# Mutating a nanobody against a YdhG-like protein

The starting design is a nanobody modelled against a YdhG-like domain-containing protein from Actinomycetes. All structures and outcomes here are computed, so they are plausible predictions that no measurement has confirmed.

Target sequence: MATVDEFLDSLSPREHRAKLEEILNWVARTWPEMELVVKWNQPMFLHHGTFIIGFSAFPKNIAVAPEPALIDRMRGDIEASGYTTTQRLFRIGWTDPIDYSLLTRIIETQISEKATVTTLWRP

Starting nanobody: EVQLVESGGGLVQPGGSLTLSCAASGFTFSISDLAWYRQAPGKKRELVAFIQSSGKTTYMDSVKGRFTISRDNAKNSVYLQMNSLRAEDTAVYYCAAFDPEEFQLSWGQGTLVTVSS

The predicted pose of the binder on its target:
Amino acid sequence: MATVDEFLDSLSPREHRAKLEEILNWVARTWPEMELVVKWNQPMFLHHGTFIIGFSAFPKNIAVAPEPALIDRMRGDIEASGYTTTQRLFRIGWTDPIDYSLLTRIIETQISEKATVTTLWRP
Amino acid sequence: EVQLVESGGGLVQPGGSLTLSCAASGFTFSISDLAWYRQAPGKKRELVAFIQSSGKTTYMDSVKGRFTISRDNAKNSVYLQMNSLRAEDTAVYYCAAFDPEEFQLSWGQGTLVTVSS
């Protein structure tokens, strides 16, 4: 199974590796109670076994996945930060600044709303 | 609509072979990771074989050397070649796909493999 280091080592160029590593490390330090795992070759943060937020890397952007229900509620805030959205994720361009205040609100909301969820995904 | 449709399951004797197929639609197959899982009665579903969009493969220890996962991006299909089958391989086998463009995991309905004399 892939590790976090193996996922990061797959990224090219080096700047993409560095940027995504920065985000993953920041999340891990800020919420040490969450577990960073690689599932389906993608890094994911879990809280008490439930999915909080996941990341994918593409040539033009990082895709950030906090589940569709969160996207629906916070689309306005996410787009105000300069990021495009889909139904299931939002995109941070490799040269875009990282809005850590937005990420904090998203992760805190997910943790709070999923406090009693024990399955991987929302029911 | 995402669909994963397994086929090729059946009854086979120990030492025999089967090929499982999974036809996929409704997502970008070529960038997705694919897997076969299995679940025997009363047991947890377990990963059997995993193939990344790059073609890199991973197998559970008990099937290494006997099973081969492959993909055909032109046919949007993933396969599991199962050789030297044993009674402990009896299970429902599930095709699974993870689409990173949607950050979405999808499952097929499963196909039963029975290995018995």
């Amino acid at each position: 199974m892939a590790t976090v280091d193996e996922f990061l080592d797959s990224l090219s160029p080096r700047e993409h590796r560095a940027k995504l590593e920065e985000i993953l490390n920041w999340v891990a330090r800020t919420w040490p109670e969450m577990e960073l795992v690689v599932k389906w070759n993608q890094p994911m943060f879990l809280h008490h076994g439930t999915f909080i937020i996941g990341f994918s890397a593409f040539p033009k952007n990082i895709a950030v996945a906090p589940e569709p229900a969160l996207i629906d509620r916070m689309r306005g805030d996410i787009e105000a930060s300069g990021y495009t959205t889909t139904q299931r994720l939002f995109r941070i361009g490799w040269t875009d600044p990282i809005d850590y205040s937005l990420l904090t609100r998203i992760i805190e909301t997910q943790i709070s709303e999923k406090a009693t969820v024990t399955t991987l995904w929302r029911p | 609509e995402v669909q994963l449709v397994e086929s090729g399951g059946g009854l086979v004797q120990p030492g025999g072979s089967l090929t499982l197929s999974c036809a996929a639609s409704g997502f970008t197959f070529s960038i997705s990771d694919l897997a076969w899982y299995r679940q025997a009665p009363g047991k947890k579903r377990e990963l059997v074989a995993f193939i990344q969009s790059s073609g890199k493969t991973t197998y559970m220890d008990s099937v290494k050397g006997r099973f081969t996962i492959s993909r055909d991006n032109a046919k949007n299909s993933v396969y599991l070649q199962m050789n030297s089958l044993r009674a402990e391989d009896t299970a429902v086998y599930y095709c699974a796909a993870f689409d990173p463009e949607e950050f979405q995991l999808s499952w097929g309905q499963g196909t039963l493999v029975t290995v018995s004399s």

Numbering is sequential along each chain, not by an antibody scheme. The nanobody gathers A35 (CDR1), Y37 (framework), F50 (CDR2) and A96, F98 and L105 (CDR3) around W40, a tryptophan in a target loop. CDR3 also lies across the target's strands, where F103 meets target Q42, M44, F51, G54, F55 and A65, and P100 and E101 rest on target F58. Binder residues 102 to 104 run alongside R88, in another target loop.

Variant 1. D33N+E102L is computed to be favorable and becomes the template, the best design so far, on which further mutations are made. In CDR1, D33 only grazes the target, whereas the neutral amide of N33 hydrogen-bonds to the backbone of target W40. L102 keeps the backbone bond to target R88 and adds packing against it. Binder Y37 gains a hydrogen bond to target W40, and Q104 gains one to R88 as F103 loses its own. Neither mutation can be credited alone.

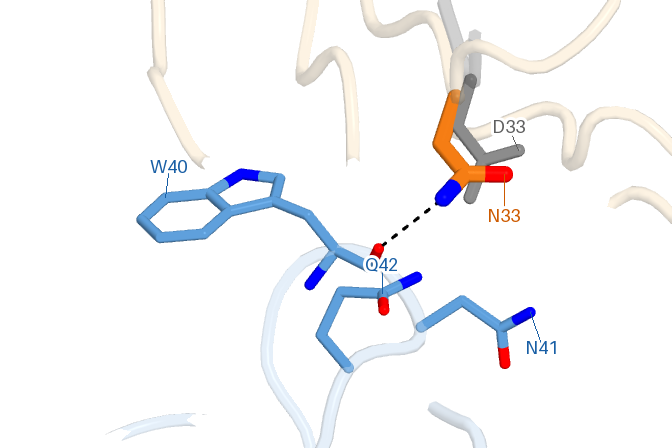
D33N beside target W40, N41 and Q42, with the old side chain gray, the new one orange and target residues blue. These views use one predicted model apiece and draw its polar contacts as dashes; the text follows the consensus of the predictions, so the two can differ.

Variant 2. N33R+L105E leaves predicted affinity about the same, and the template stays. R33 keeps the bond to the backbone of target W40 and also packs against that residue. Where L105 only lies against W40, E105 touches and hydrogen-bonds to both target W40 and W121. Binder A35, Y37 and A96 gain packing on W40, but Y37 loses its hydrogen bond and Q52 its contact with target N41. Gains and losses may cancel.

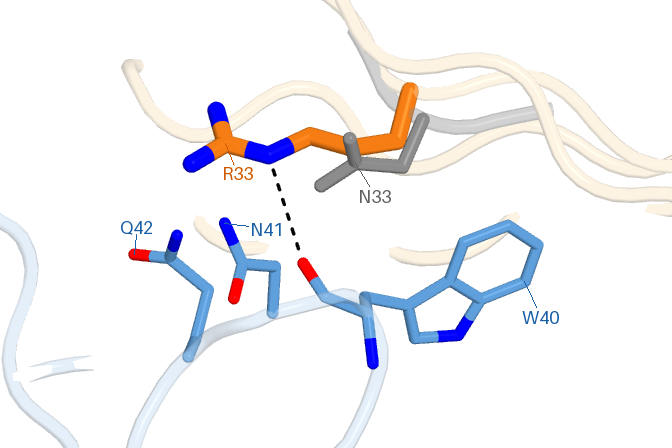
N33R with target W40, N41 and Q42.

Variant 3. F103L is expected to hurt badly and is dropped. The template's phenylalanine spreads over the target's strands, including M44, F51 and F55, while the variant cannot be placed reliably. A smaller, branched side chain probably fails to cover a surface suited to a flat ring.

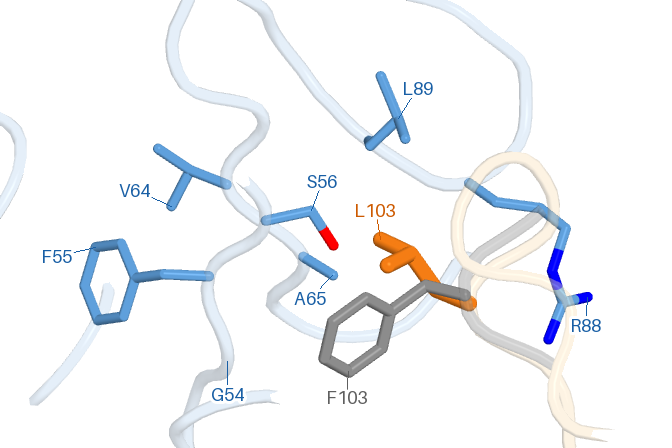
F103L laid onto the template's pose, near target G54, F55, A65 and L89.

Variant 4. With F103S, predicted affinity decreases sharply, so F103 stays. There is no dependable model of the new contacts, but small, polar serine would presumably leave this largely nonpolar patch unfilled.

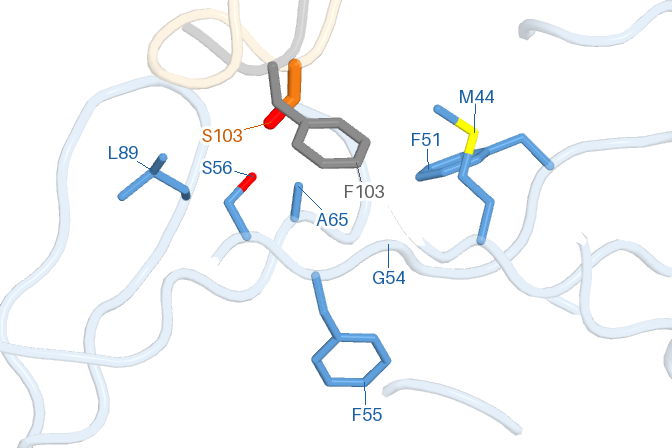
F103S overlaid on the template's pose, with target M44, F51, F55 and A65.

Variant 5. The predicted effect of F103Y is roughly neutral, and the template is unchanged. Tyrosine preserves the ring's contacts, reaches target L89 and hydrogen-bonds to the backbones of target P43 and F55. Binder F50 also picks up target N41. The aromatic ring seems to be what matters, and the new bonds may only repay the cost of taking a hydroxyl out of water.

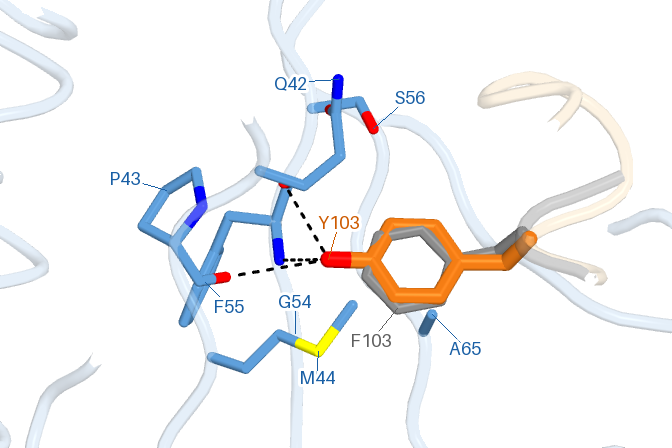
F103Y among target Q42, P43, M44 and F55.

Variant 6. F98I is computed to be strongly unfavorable and is set aside. In CDR3, F98 spans target W40, Q42 and M44, linking the loop to the strands. Isoleucine yields no trustworthy pose, perhaps because it lacks the ring's reach and broad face.

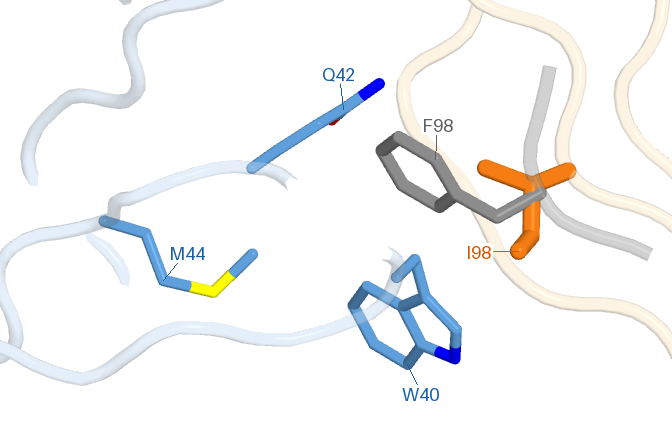
F98I with target W40, Q42 and M44.

Variant 7. N33S+Q104E makes little predicted difference and is not kept. The shorter S33 loses the bond to the backbone of target W40, while in CDR3, E104 turns a hydrogen bond with target R88 into a salt bridge. One change may offset the other, or both may matter little.

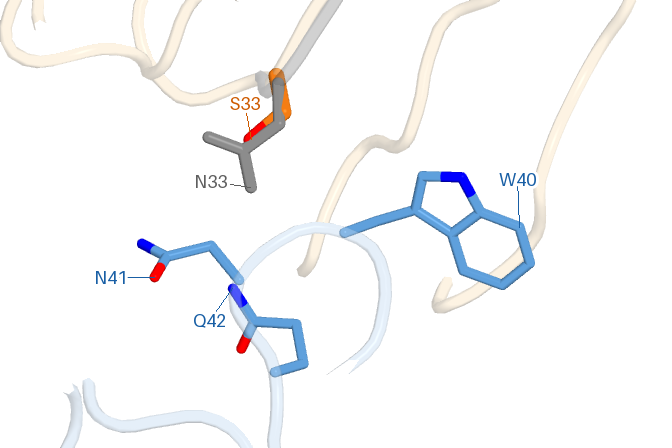
N33S next to target W40, N41 and Q42.

Variant 8. E101D increases predicted affinity and joins the template. Like glutamate, aspartate rests against target F58, but it also forms a salt bridge with target R91. Neighboring binder P100 gains contact with target Q42 and a backbone hydrogen bond to target S56, although Y37 loses its bond to W40. The charge is unchanged, so the shorter side chain probably just positions it better.

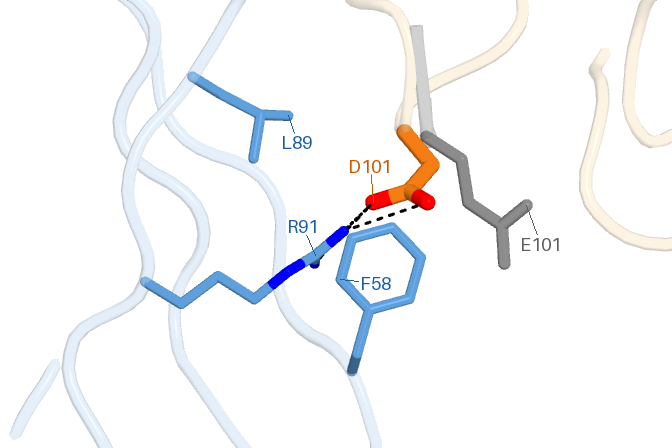
E101D with target F58, L89 and R91.

Variant 9. L102Y has a strongly negative predicted effect, and leucine remains. L102 holds target R88 through packing and a backbone bond, while the variant's placement is uncertain. Tyrosine may be too bulky for this part of CDR3, but the contacts do not settle the cause.

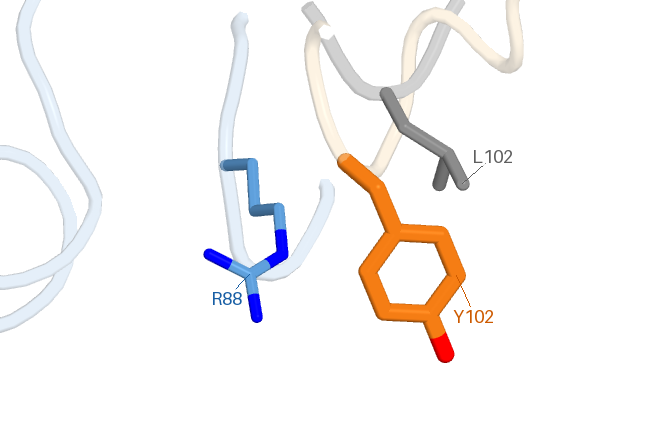
L102Y beside target R88.

Variant 10. L105E, now on its own, is expected to help and is carried forward. Leucine offers only nonpolar contact with target W40. Glutamate lies against both target W40 and W121 and hydrogen-bonds to each, chemistry that suits the NH of a tryptophan ring. Binder P100 loses its contact with target Q42. In variant 2, the accompanying N33R or the earlier template may have masked the benefit.

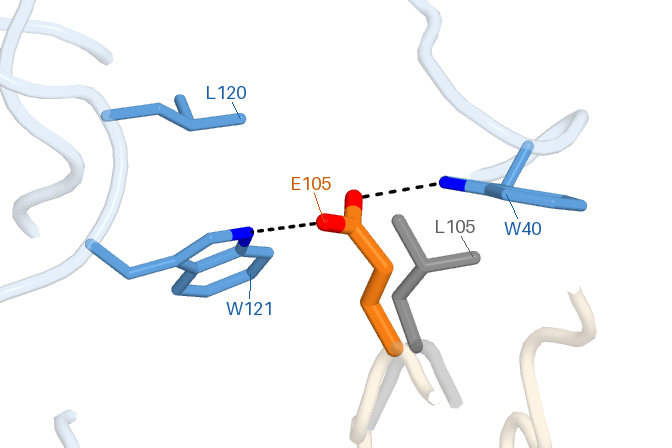
L105E with target W40, L120 and W121.

Variant 11. For F98L+E105I, predicted affinity decreases steeply, so the template holds. F98 by now touches target W121 as well as W40, Q42 and M44, and E105 bonds to both tryptophans. The variant has no reliable pose. Losing the ring, the carboxylate or both could be responsible.

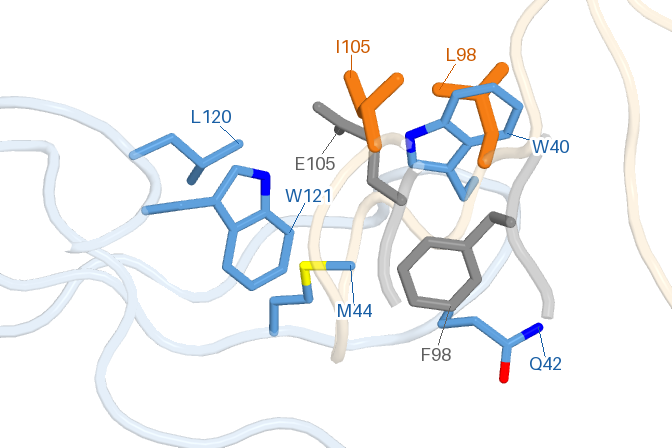
F98L+E105I laid onto the template's pose, with target W40, Q42, M44 and W121.

Variant 12. F50L is computed to be unfavorable and is not adopted. In CDR2, F50 covers target W40 and N41, but leucine reaches only W40. Binder N33 adds packing on W40, apparently too little to make up for the missing ring.

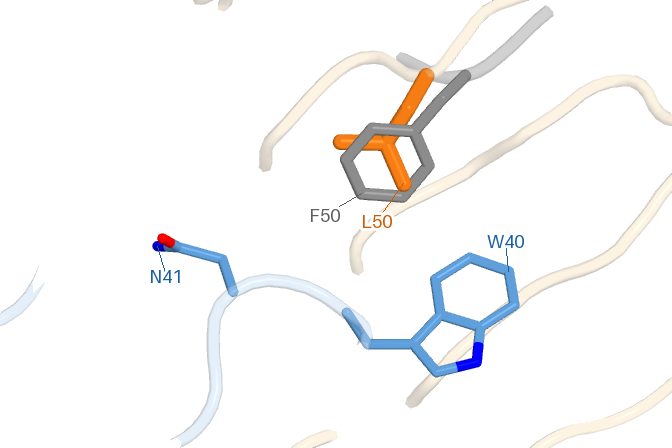
F50L beside target W40 and N41.

Variant 13. F103L, repeated on the current template, is again expected to hurt severely and is discarded. No dependable arrangement replaces the ring's contacts with the target's strands, which suggests that D101 and E105 cannot compensate for its loss.

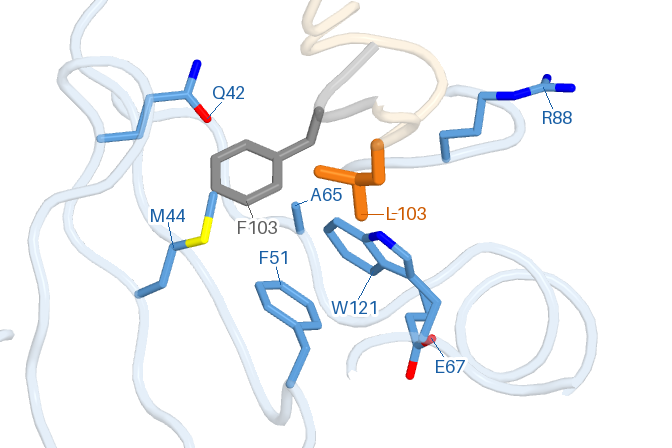
F103L with target Q42, M44, F51 and A65.

Variant 14. The predicted effect of N33L+A35I is strongly negative, and neither mutation is kept. Both CDR1 positions meet target W40 in the template, but the variant's contacts are uncertain. Leucine lacks asparagine's hydrogen-bonding amide, and isoleucine may crowd the tryptophan where alanine fits. The two effects cannot be separated.

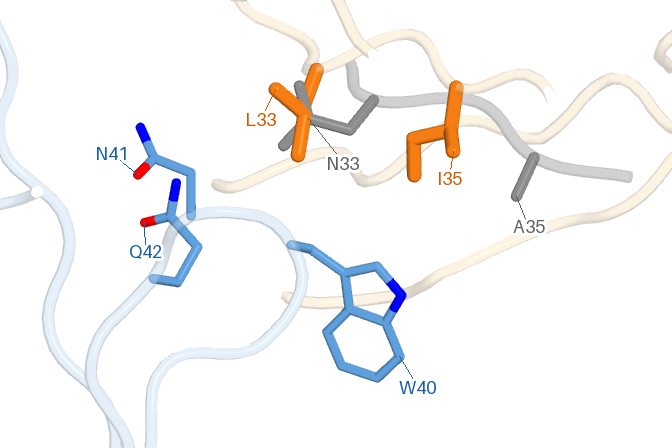
N33L+A35I near target W40, N41 and Q42.

Variant 15. I31Y+E105Y greatly decreases predicted affinity, leaving the template as it is. In CDR1, Y31 packs against target F58, which I31 hardly reaches. Y105 retains packing and a hydrogen bond with target W121 but lets go of W40, and binder P100 loses its bond to target S56. These losses may explain the drop, though I31Y could contribute.

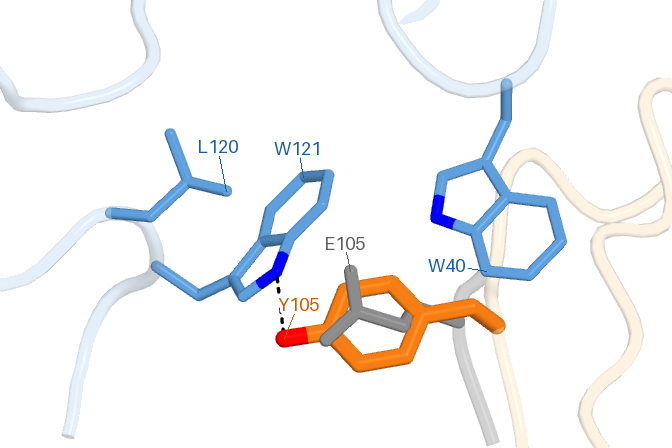
E105Y with target W40, L120 and W121.

Variant 16. F98M+F103L is computed to be highly unfavorable and is dropped. It removes both CDR3 rings that cover target Q42 and M44, and no credible pose emerges. Because F103L alone is already so damaging, this says little about methionine at 98.

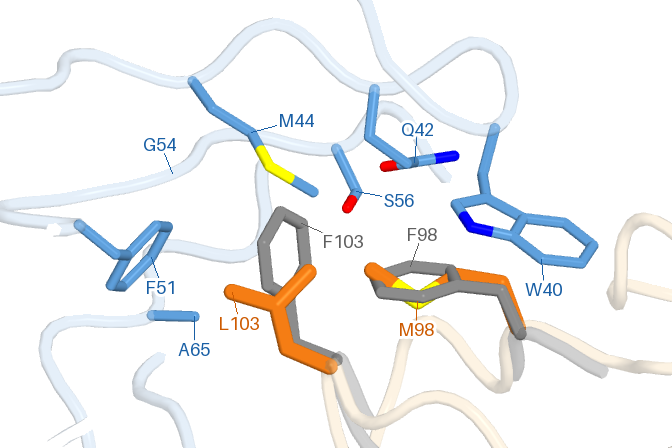
F98M+F103L among target W40, Q42, M44, F51 and A65.

The best design overall is variant 10, carrying D33N+E101D+E102L+L105E. It is predicted to be far better than the start, and its interface is modelled with confidence.

Final nanobody: EVQLVESGGGLVQPGGSLTLSCAASGFTFSISNLAWYRQAPGKKRELVAFIQSSGKTTYMDSVKGRFTISRDNAKNSVYLQMNSLRAEDTAVYYCAAFDPDLFQESWGQGTLVTVSS

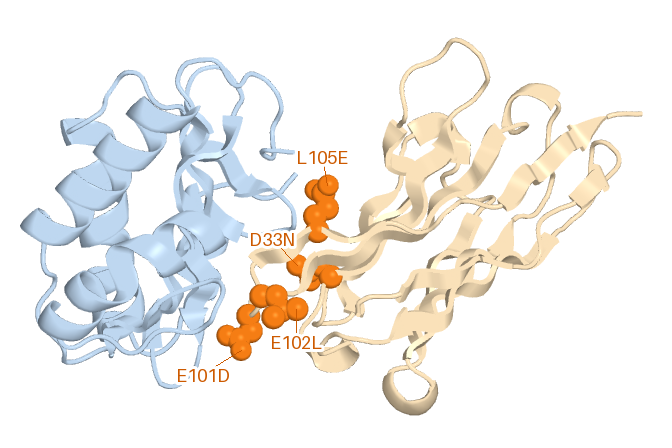
The final complex, with the target pale blue, the binder pale orange and side chains that differ from the start as orange spheres.

Against this target, the predictions favor aromatic rings at binder positions 98 and 103: phenylalanine at 98 against target W40, Q42, M44 and W121, and phenylalanine or tyrosine at 103 on the strands. Around target W40, they favor phenylalanine at binder 50 and a glutamate at 105 that bonds to both tryptophans. Alanine at 35 and asparagine at 33 fit there too, though the evidence comes from paired mutations, some of which tolerate arginine or serine at 33. Along CDR3, aspartate at 101 pairs with target R91, and leucine at 102, introduced only alongside N33, lies against target R88.

The predictions argue against nonaromatic replacements at binder 50, 98 and 103, against tyrosine at 102, and against the pairs N33L+A35I and I31Y+E105Y. They favor keeping the aromatic contacts intact and fitting polar side chains around them, although an extra hydrogen bond does not always bring a computed gain.